Researcher: The target is the bacterial sulfur carrier protein ThiS: MRIKVNGEEREILSPLSLQEYLDSLGLSERRVVVEYNGEILSKEAWPNTTLKDGDRLEIVHFVGGG

The starting nanobody, numbered sequentially along its chain, is: EVQLQASGGGLVQAGGSLRLSCAASRSKIRLILMGWYRQAPGKQRELVASIDIYGDAEYPDSVKGRFAISRDNAENTVYLQMNSLKPEDTAVYYCNTRTMSGEEFWGQGTQVTVSS

Backbone model:
């Protein structure tokens, strides 16, 4: 299936949850905000959201420490 | 356009407390990061606290354990509870916000003065 992440097409070979996808990108332990099809999802929703063909993600991560 | 109105500054004795608030003019805009910066005369502006839309906060070591940031997502309002204030906390405090698209907005600032 194909999804759009930050405006770029990505191919995913098997069904993944949003949590599993973020894990595969190394973003699970980083400070990020995720917008799924125009809606900002709570972190509790990430493991329960299965990515589908044509889905759109915007991922913003906050670099730096404080 | 988002306008930020900060309030709650003033004069307080060392060891005292103040609570700052900052309200955004547009309640429907999603502000994914809100925070407070401060600038003392002759110094660079520095981050004091930030809180994201999920409620996760970050602080520099200079204020950790003394300051607490919180936000009201429904009102697009951010708060800074400042406890155990020291003279070195004297500065102008500015609120700052950021949208999902990367737009950034700043408040006018509020003076905090901590006397010994």
């Amino acid at each position: 299936m194909r999804i759009k992440v930050n405006g770029e097409e990505r191919e995913i070979l098997s069904p993944l949850s949003l949590q599993e996808y973020l894990d595969s990108l190394g973003l699970s332990e980083r400070r990020v905000v995720v917008e799924y099809n125009g809606e900002i999802l709570s972190k509790e929703a990430w493991p329960n959201t299965t990515l589908k063909d044509g889905d759109r993600l915007e991922i913003v991560h906050f670099v730096g420490g404080g | 356009e988002v306008q930020l109105q900060a309030s709650g500054g003033g004069l307080v004795q060392a060891g005292g407390s103040l609570r700052l608030s900052c309200a955004a003019s547009r309640s429907k805009i999603r502000l994914i990061l809100m925070g407070w910066y401060r600038q003392a005369p002759g110094k660079q502006r520095e981050l004091v606290a930030s809180i994201d839309i999920y409620g996760d906060a970050e602080y520099p070591d200079s204020v950790k354990g003394r300051f607490a940031i919180s936000r009201d997502n429904a009102e697009n309002t951010v708060y800074l509870q400042m406890n155990s204030l020291k003279p070195e906390d004297t500065a102008v405090y500015y609120c700052n916000t950021r949208t999902m698209s990367g737009e950034e907005f700043w408040g006018q600032g509020t003076q905090v003065t901590v006397s010994s």

Modeller: Every structure and outcome here is a computed prediction, not a measurement.

Researcher: The first design changes the binder's L to G at position 33 and I to V at position 53. L33 rests against target F62, and I53 against target V33 and I40. What happens?

Modeller: It ranks worse than the parent sequence, the best design so far, and has no reliable placement. Both substitutions trim hydrophobic side chains, probably weakening the packing, but their effects cannot be separated.

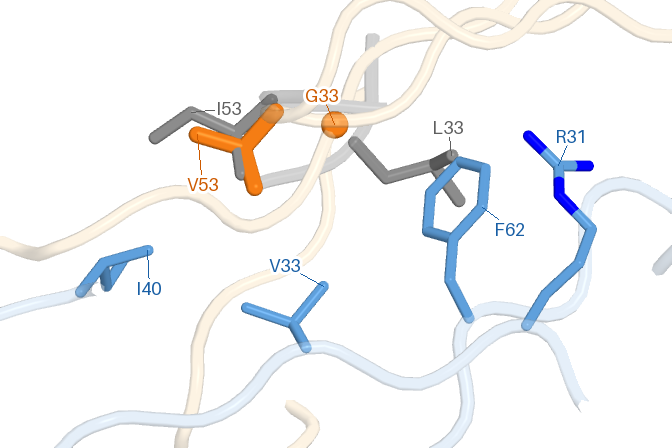
I to V at position 53 and L to G at position 33, with target R31, V33, I40 and F62 (old side chains gray, new orange, target blue). The close-ups each come from a single predicted structure, whose polar contacts are dashed; the discussion ignores those that don't recur across predictions.

Researcher: What about I to L at position 32? This CDR1 residue touches target V33, V60 and F62.

Modeller: The predicted effect is negative, and the binding mode becomes uncertain. Leucine is the same size but branches differently, so shape probably matters on this hydrophobic patch.

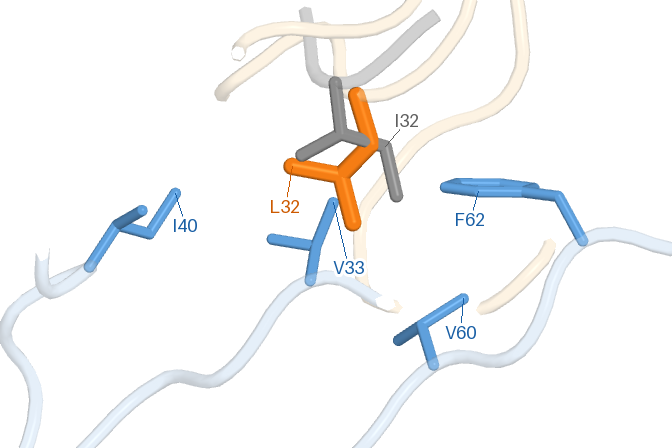
I to L at position 32, with target V33, I40, V60 and F62.

Researcher: And E to W at position 58, in CDR2? The glutamate forms a salt bridge with target R31.

Modeller: That ranks far better and becomes the parent sequence. W58 lies against G64 and G65 in the target's tail, while binder L47 and S50 gain contacts with G65, and D52 with F62. Glycines leave their backbone exposed, which likely suits a broad, flat ring.

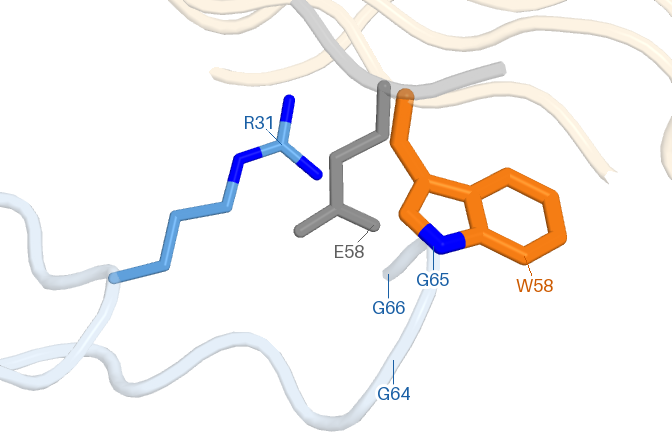
E to W at position 58, with target R31, G64, G65 and G66.

Researcher: Next come I to V at position 32, D to E at 56, W to Y at 58 and R to L at 98. I32 and W58 pack as described, D56 pairs with target K43, and R98 hydrogen-bonds to target G66's backbone.

Modeller: Together they score below the parent. E56 and Y58 keep their partners, but V32 misses V60, L98 trades its bond for contact with F62, and binder S50 loses its bond to G65. Any of these losses could contribute.

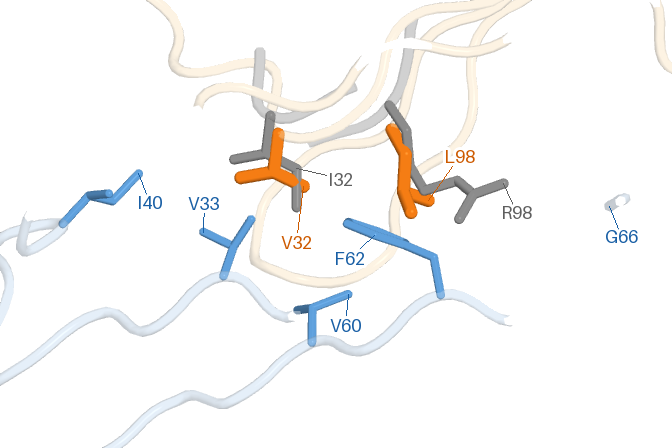
I to V at position 32 and R to L at position 98, with target V33, I40, V60, F62 and G66.

Researcher: How about R to Y at position 30 with A to P at 57? R30 leans on target I40, and A57 grazes target R31.

Modeller: The modelled interface improves, so both are carried forward. Y30 lies along target E39 and I40 and hydrogen-bonds to I40's backbone, while P57 remains marginal. The tyrosine's contacts are a plausible cause, though proline may also stiffen CDR2.

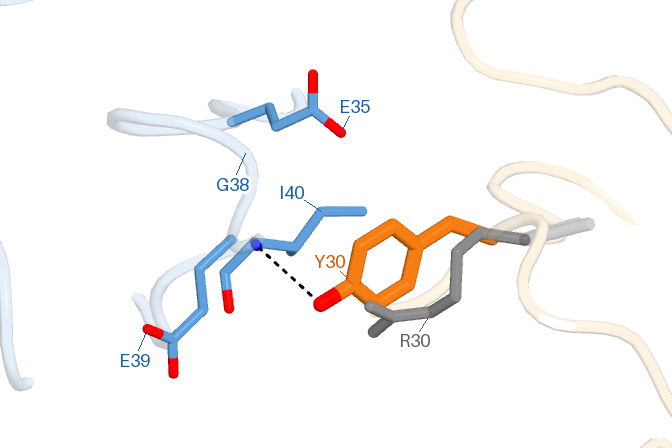
R to Y at position 30, with target E35, G38, E39 and I40.

Researcher: Consider S to N at position 50 and I to L at 51. S50 bonds to target G65's backbone, and I51 only brushes target R31.

Modeller: It ranks far worse, with no dependable arrangement of the complex. Asparagine may crowd the target's tail, or leucine may disturb CDR2.

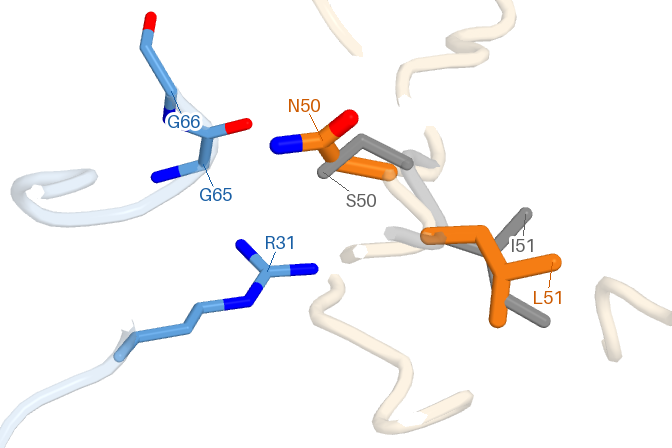
S to N at position 50 and I to L at position 51, overlaid on the parent's pose, with target R31, G65 and G66.

Researcher: What does I to E at position 29 do? I29 has no consistent contact with the target.

Modeller: The ranking is essentially unchanged, and the parent stays. E29 finds no steady partner either, which probably explains why the charge is tolerated.

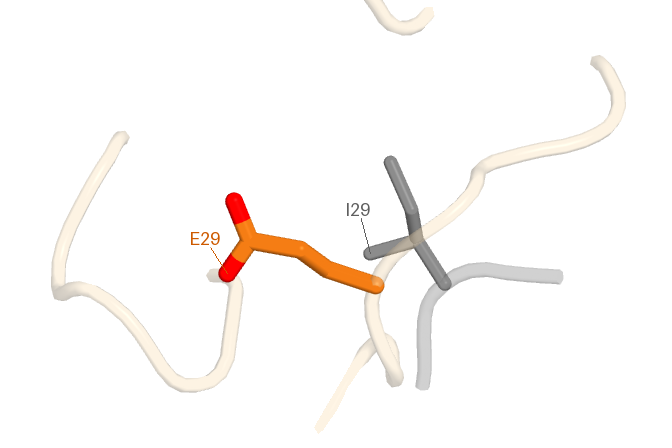
I to E at position 29, with no target residue near enough to draw.

Researcher: And W to E at position 58, where the ring covers target G64 and G65?

Modeller: The modelled interface deteriorates sharply. The salt bridge with R31 returns, but binder L47, S50 and R98 all lose contacts with the tail. The ring seems to anchor that whole segment.

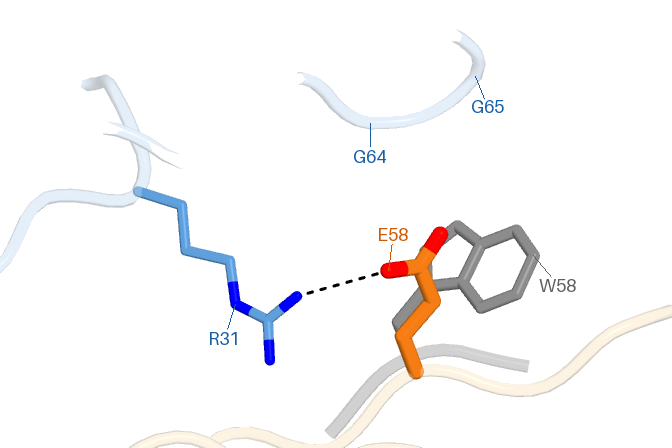
W to E at position 58, with target R31, G64 and G65.

Researcher: Another design combines Y to K at position 30, P to A at 57, W to E at 58 and R to L at 98. The old residues meet target E39 and I40, R31 faintly, G64 and G65, and G66, respectively.

Modeller: It scores far below the parent. K30 gains a salt bridge with target E35 and a bond to G38's backbone, but E58 and L98 give up their tail contacts. Losing tryptophan, costly even alone, may be explanation enough.

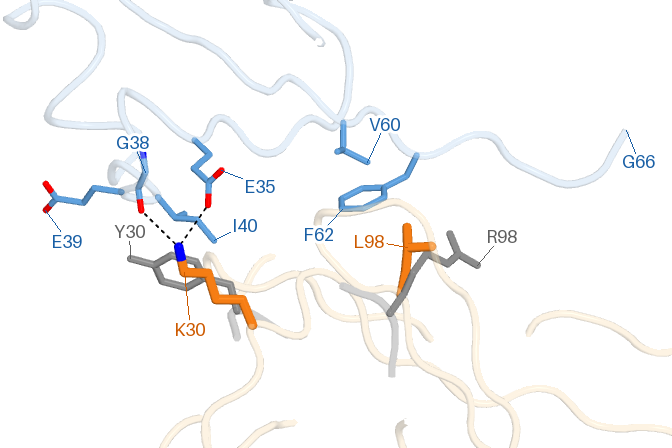
Y to K at position 30 and R to L at position 98, with target E35, G38, I40, F62 and G66.

Researcher: Now take D to E at position 52, I to L at 53, D to P at 56 and M to Q at 100. The aspartates pair with target R31 and K43, I53 touches target V33 and I40, and M100 spans target E35, I40, E58 and V60.

Modeller: This is predicted to diminish binding greatly, and no trustworthy pose emerges. Proline removes a charge and glutamine makes a hydrophobic contact polar, but no single substitution can be blamed.

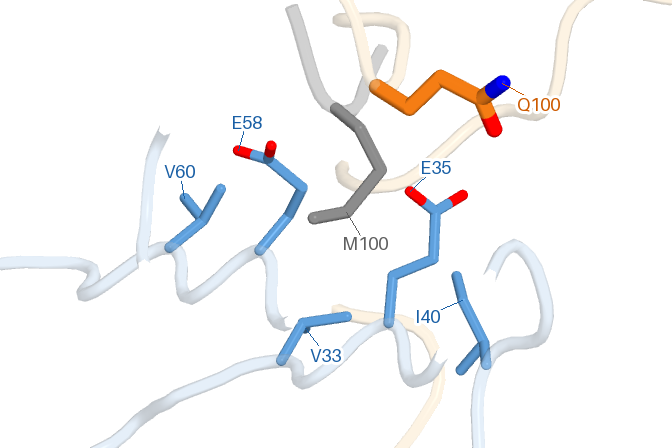
M to Q at position 100, overlaid on the parent's pose, with target V33, E35, I40, E58 and V60.

Researcher: What of Y to K at position 30 with Y to F at 54? Y30 lies on target E39 and I40. Y54 nestles among target V33, I40, S42, K43 and W46, bonding to the V34 and L41 backbones.

Modeller: The predicted effect is strongly negative. K30 keeps only I40, F54 touches just I40, L41 and S42, and binder D56 loses its salt bridge. Phenylalanine lacks the hydroxyl that probably seats the ring, though position 30 may share the cost.

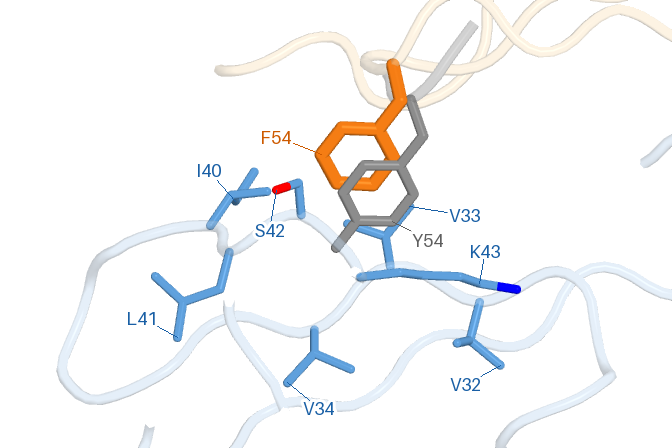
Y to F at position 54, with target V33, V34, I40, L41, S42 and K43.

Researcher: Suppose K to L at position 28, which has no steady partner, accompanies W to E at 58, over the target's glycines.

Modeller: That ranks far worse. L28 makes no lasting contact, E58 turns to target R31, and binder S50 loses G65, much as when tryptophan alone is replaced.

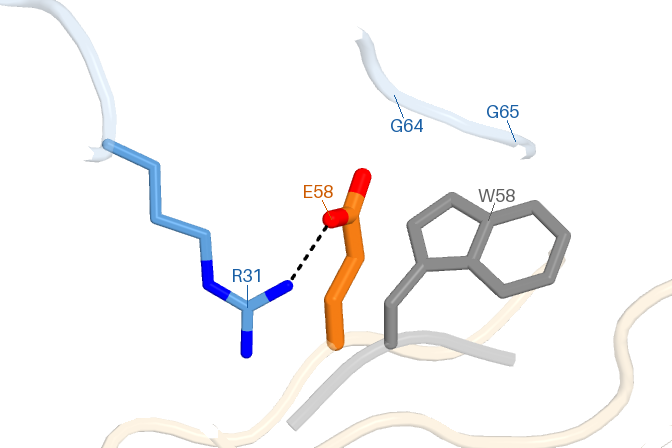
W to E at position 58, with target R31, G64 and G65.

Researcher: And S to Q at position 50, the serine bonded to target G65?

Modeller: It scores well below the parent, by a large margin. Q50 only skims R31 and G65, and binder R98 loses its bond to G66. A longer amide probably fits poorly beside the tail, consistent with the asparagine design.

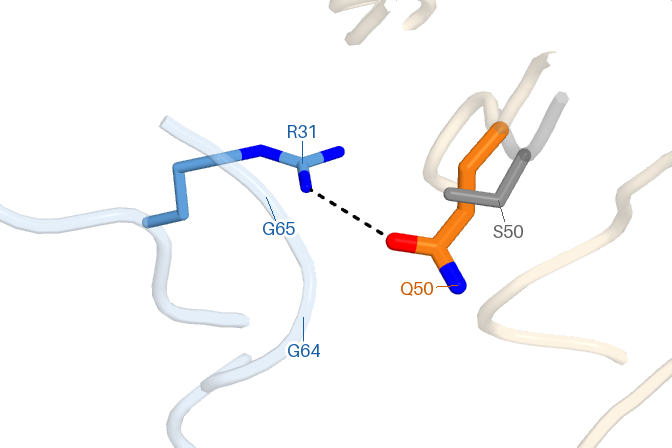
S to Q at position 50, with target R31, G64 and G65.

Researcher: Next are K to G at position 28, I to E at 29, I to V at 51 and D to E at 56. The first two lack steady contacts, I51 grazes target R31, and D56 bonds to R31 through its backbone and pairs with target K43.

Modeller: This is predicted to boost binding and becomes the parent sequence. E56 keeps both interactions, and the other three stay peripheral. Binder M100 regains target V33, while Y54 loses L41 and S42, and D52 loses F62. These contacts do not explain the gain.

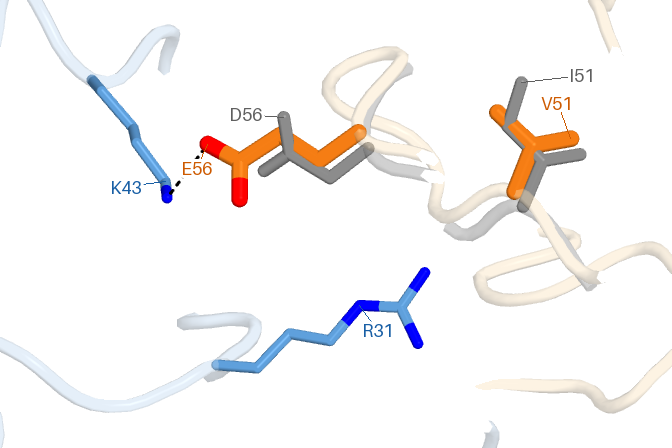
D to E at position 56 and I to V at position 51, with target R31 and K43.

Researcher: What about Y to H at position 30, D to R at 52, I to Y at 53 and Y to H at 54? Both tyrosines bond to target backbone, D52 pairs with target R31, and I53 covers target V33 and I40.

Modeller: The design ranks far worse and cannot be placed reliably. R52 would face a like charge, one possible problem among several.

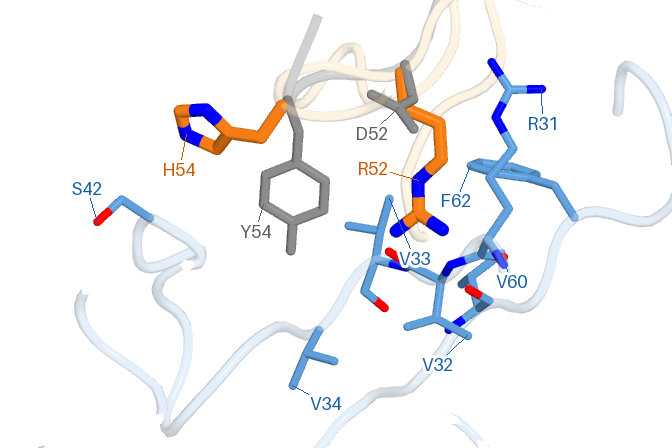
Y to H at position 54 and D to R at position 52, overlaid on the parent's pose, with target R31, V33, V34, S42 and F62.

Researcher: And Y to L at position 54 alone? Y54 now touches target V33, I40 and K43 and bonds to V34's backbone.

Modeller: The modelled interface deteriorates severely. L54 reaches only S42, binder Y30 shifts toward target E35 and G38, and binder I32 loses V33. Hydrophobicity alone seems unable to replace a ring with a hydroxyl.

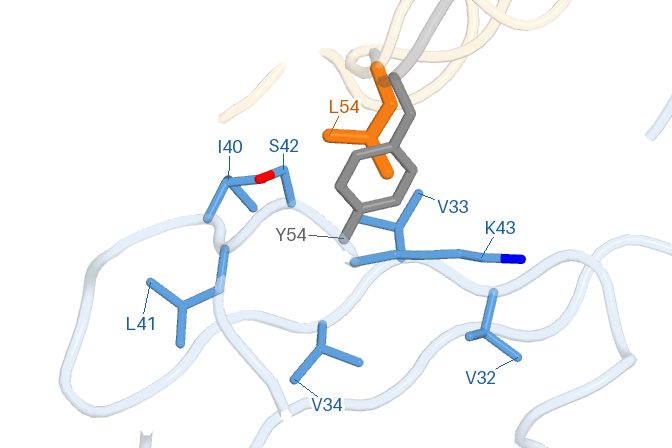
Y to L at position 54, with target V33, V34, I40, S42 and K43.

Researcher: How does L to R at position 33 fare, given that leucine sits against target F62?

Modeller: It scores far below the parent, although R33 keeps F62, reaches G66 and bonds to G65's backbone. Binder S50 loses its bond to target R31. Placing a positive charge near that arginine may cost more than the new contacts return.

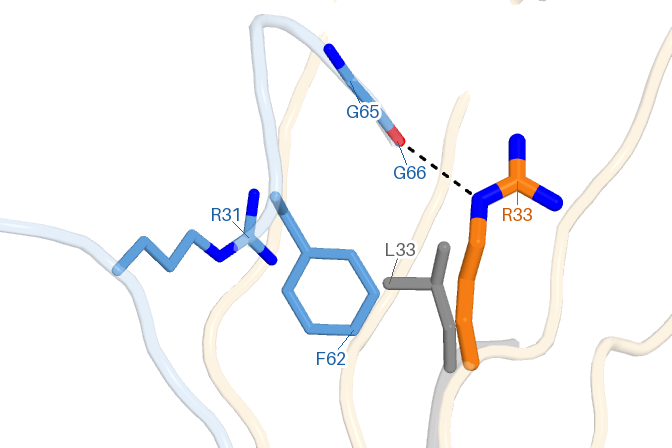
L to R at position 33, with target R31, F62, G65 and G66.

Researcher: Then there is Y to D at position 30 with R to L at 98. Y30 lies along target E39 and I40, and R98 bonds to target G66.

Modeller: The predicted effect is large and negative. D30 still touches I40 but sits near the like-charged E35, and L98 exchanges its bond for contact with F62. Repulsion and lost backbone bonds probably both matter.

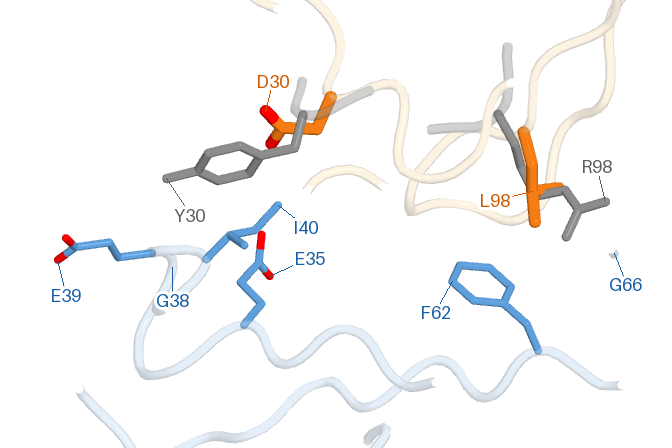
Y to D at position 30 and R to L at position 98, with target E35, E39, I40, F62 and G66.

Researcher: Which design is best overall?

Modeller: The one carrying G28, E29, Y30, V51, E56, P57 and W58. It ranks far better than the start, with a confidently predicted interface: EVQLQASGGGLVQAGGSLRLSCAASRSGEYLILMGWYRQAPGKQRELVASVDIYGEPWYPDSVKGRFAISRDNAENTVYLQMNSLKPEDTAVYYCNTRTMSGEEFWGQGTQVTVSS

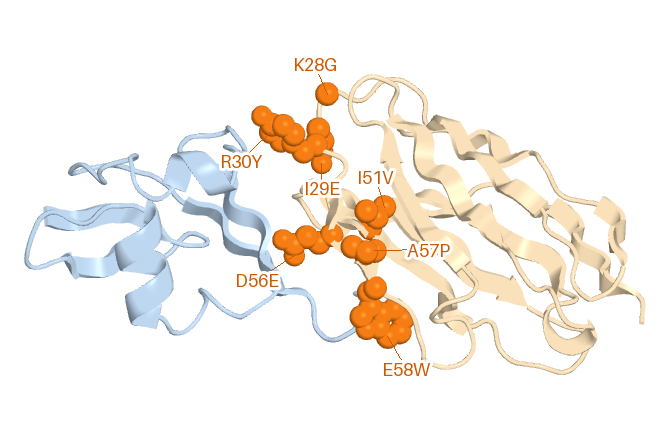
The final complex, with the target pale blue, the binder pale orange and side chains that differ from the start as orange spheres.

Researcher: So what does this target want from a binder?

Modeller: The predictions favor a broad aromatic ring at binder position 58 over the target's glycine tail, with small S50 and R98 bonding to the tail's backbone. They favor hydrophobic I32, L33, I53 and M100 across target V33, I40, V60 and F62, and tyrosines at 30 and 54 that both pack and bond to backbone. Acidic residues at 52 and 56 match target R31 and K43, while positions 28 and 29 appear tolerant.

They disfavor glutamate at 58, longer amides at 50, leucine at 32 or 54, and arginine at 33. On evidence from combined substitutions only, also avoid leucine at 98 and like charges facing target R31 or E35.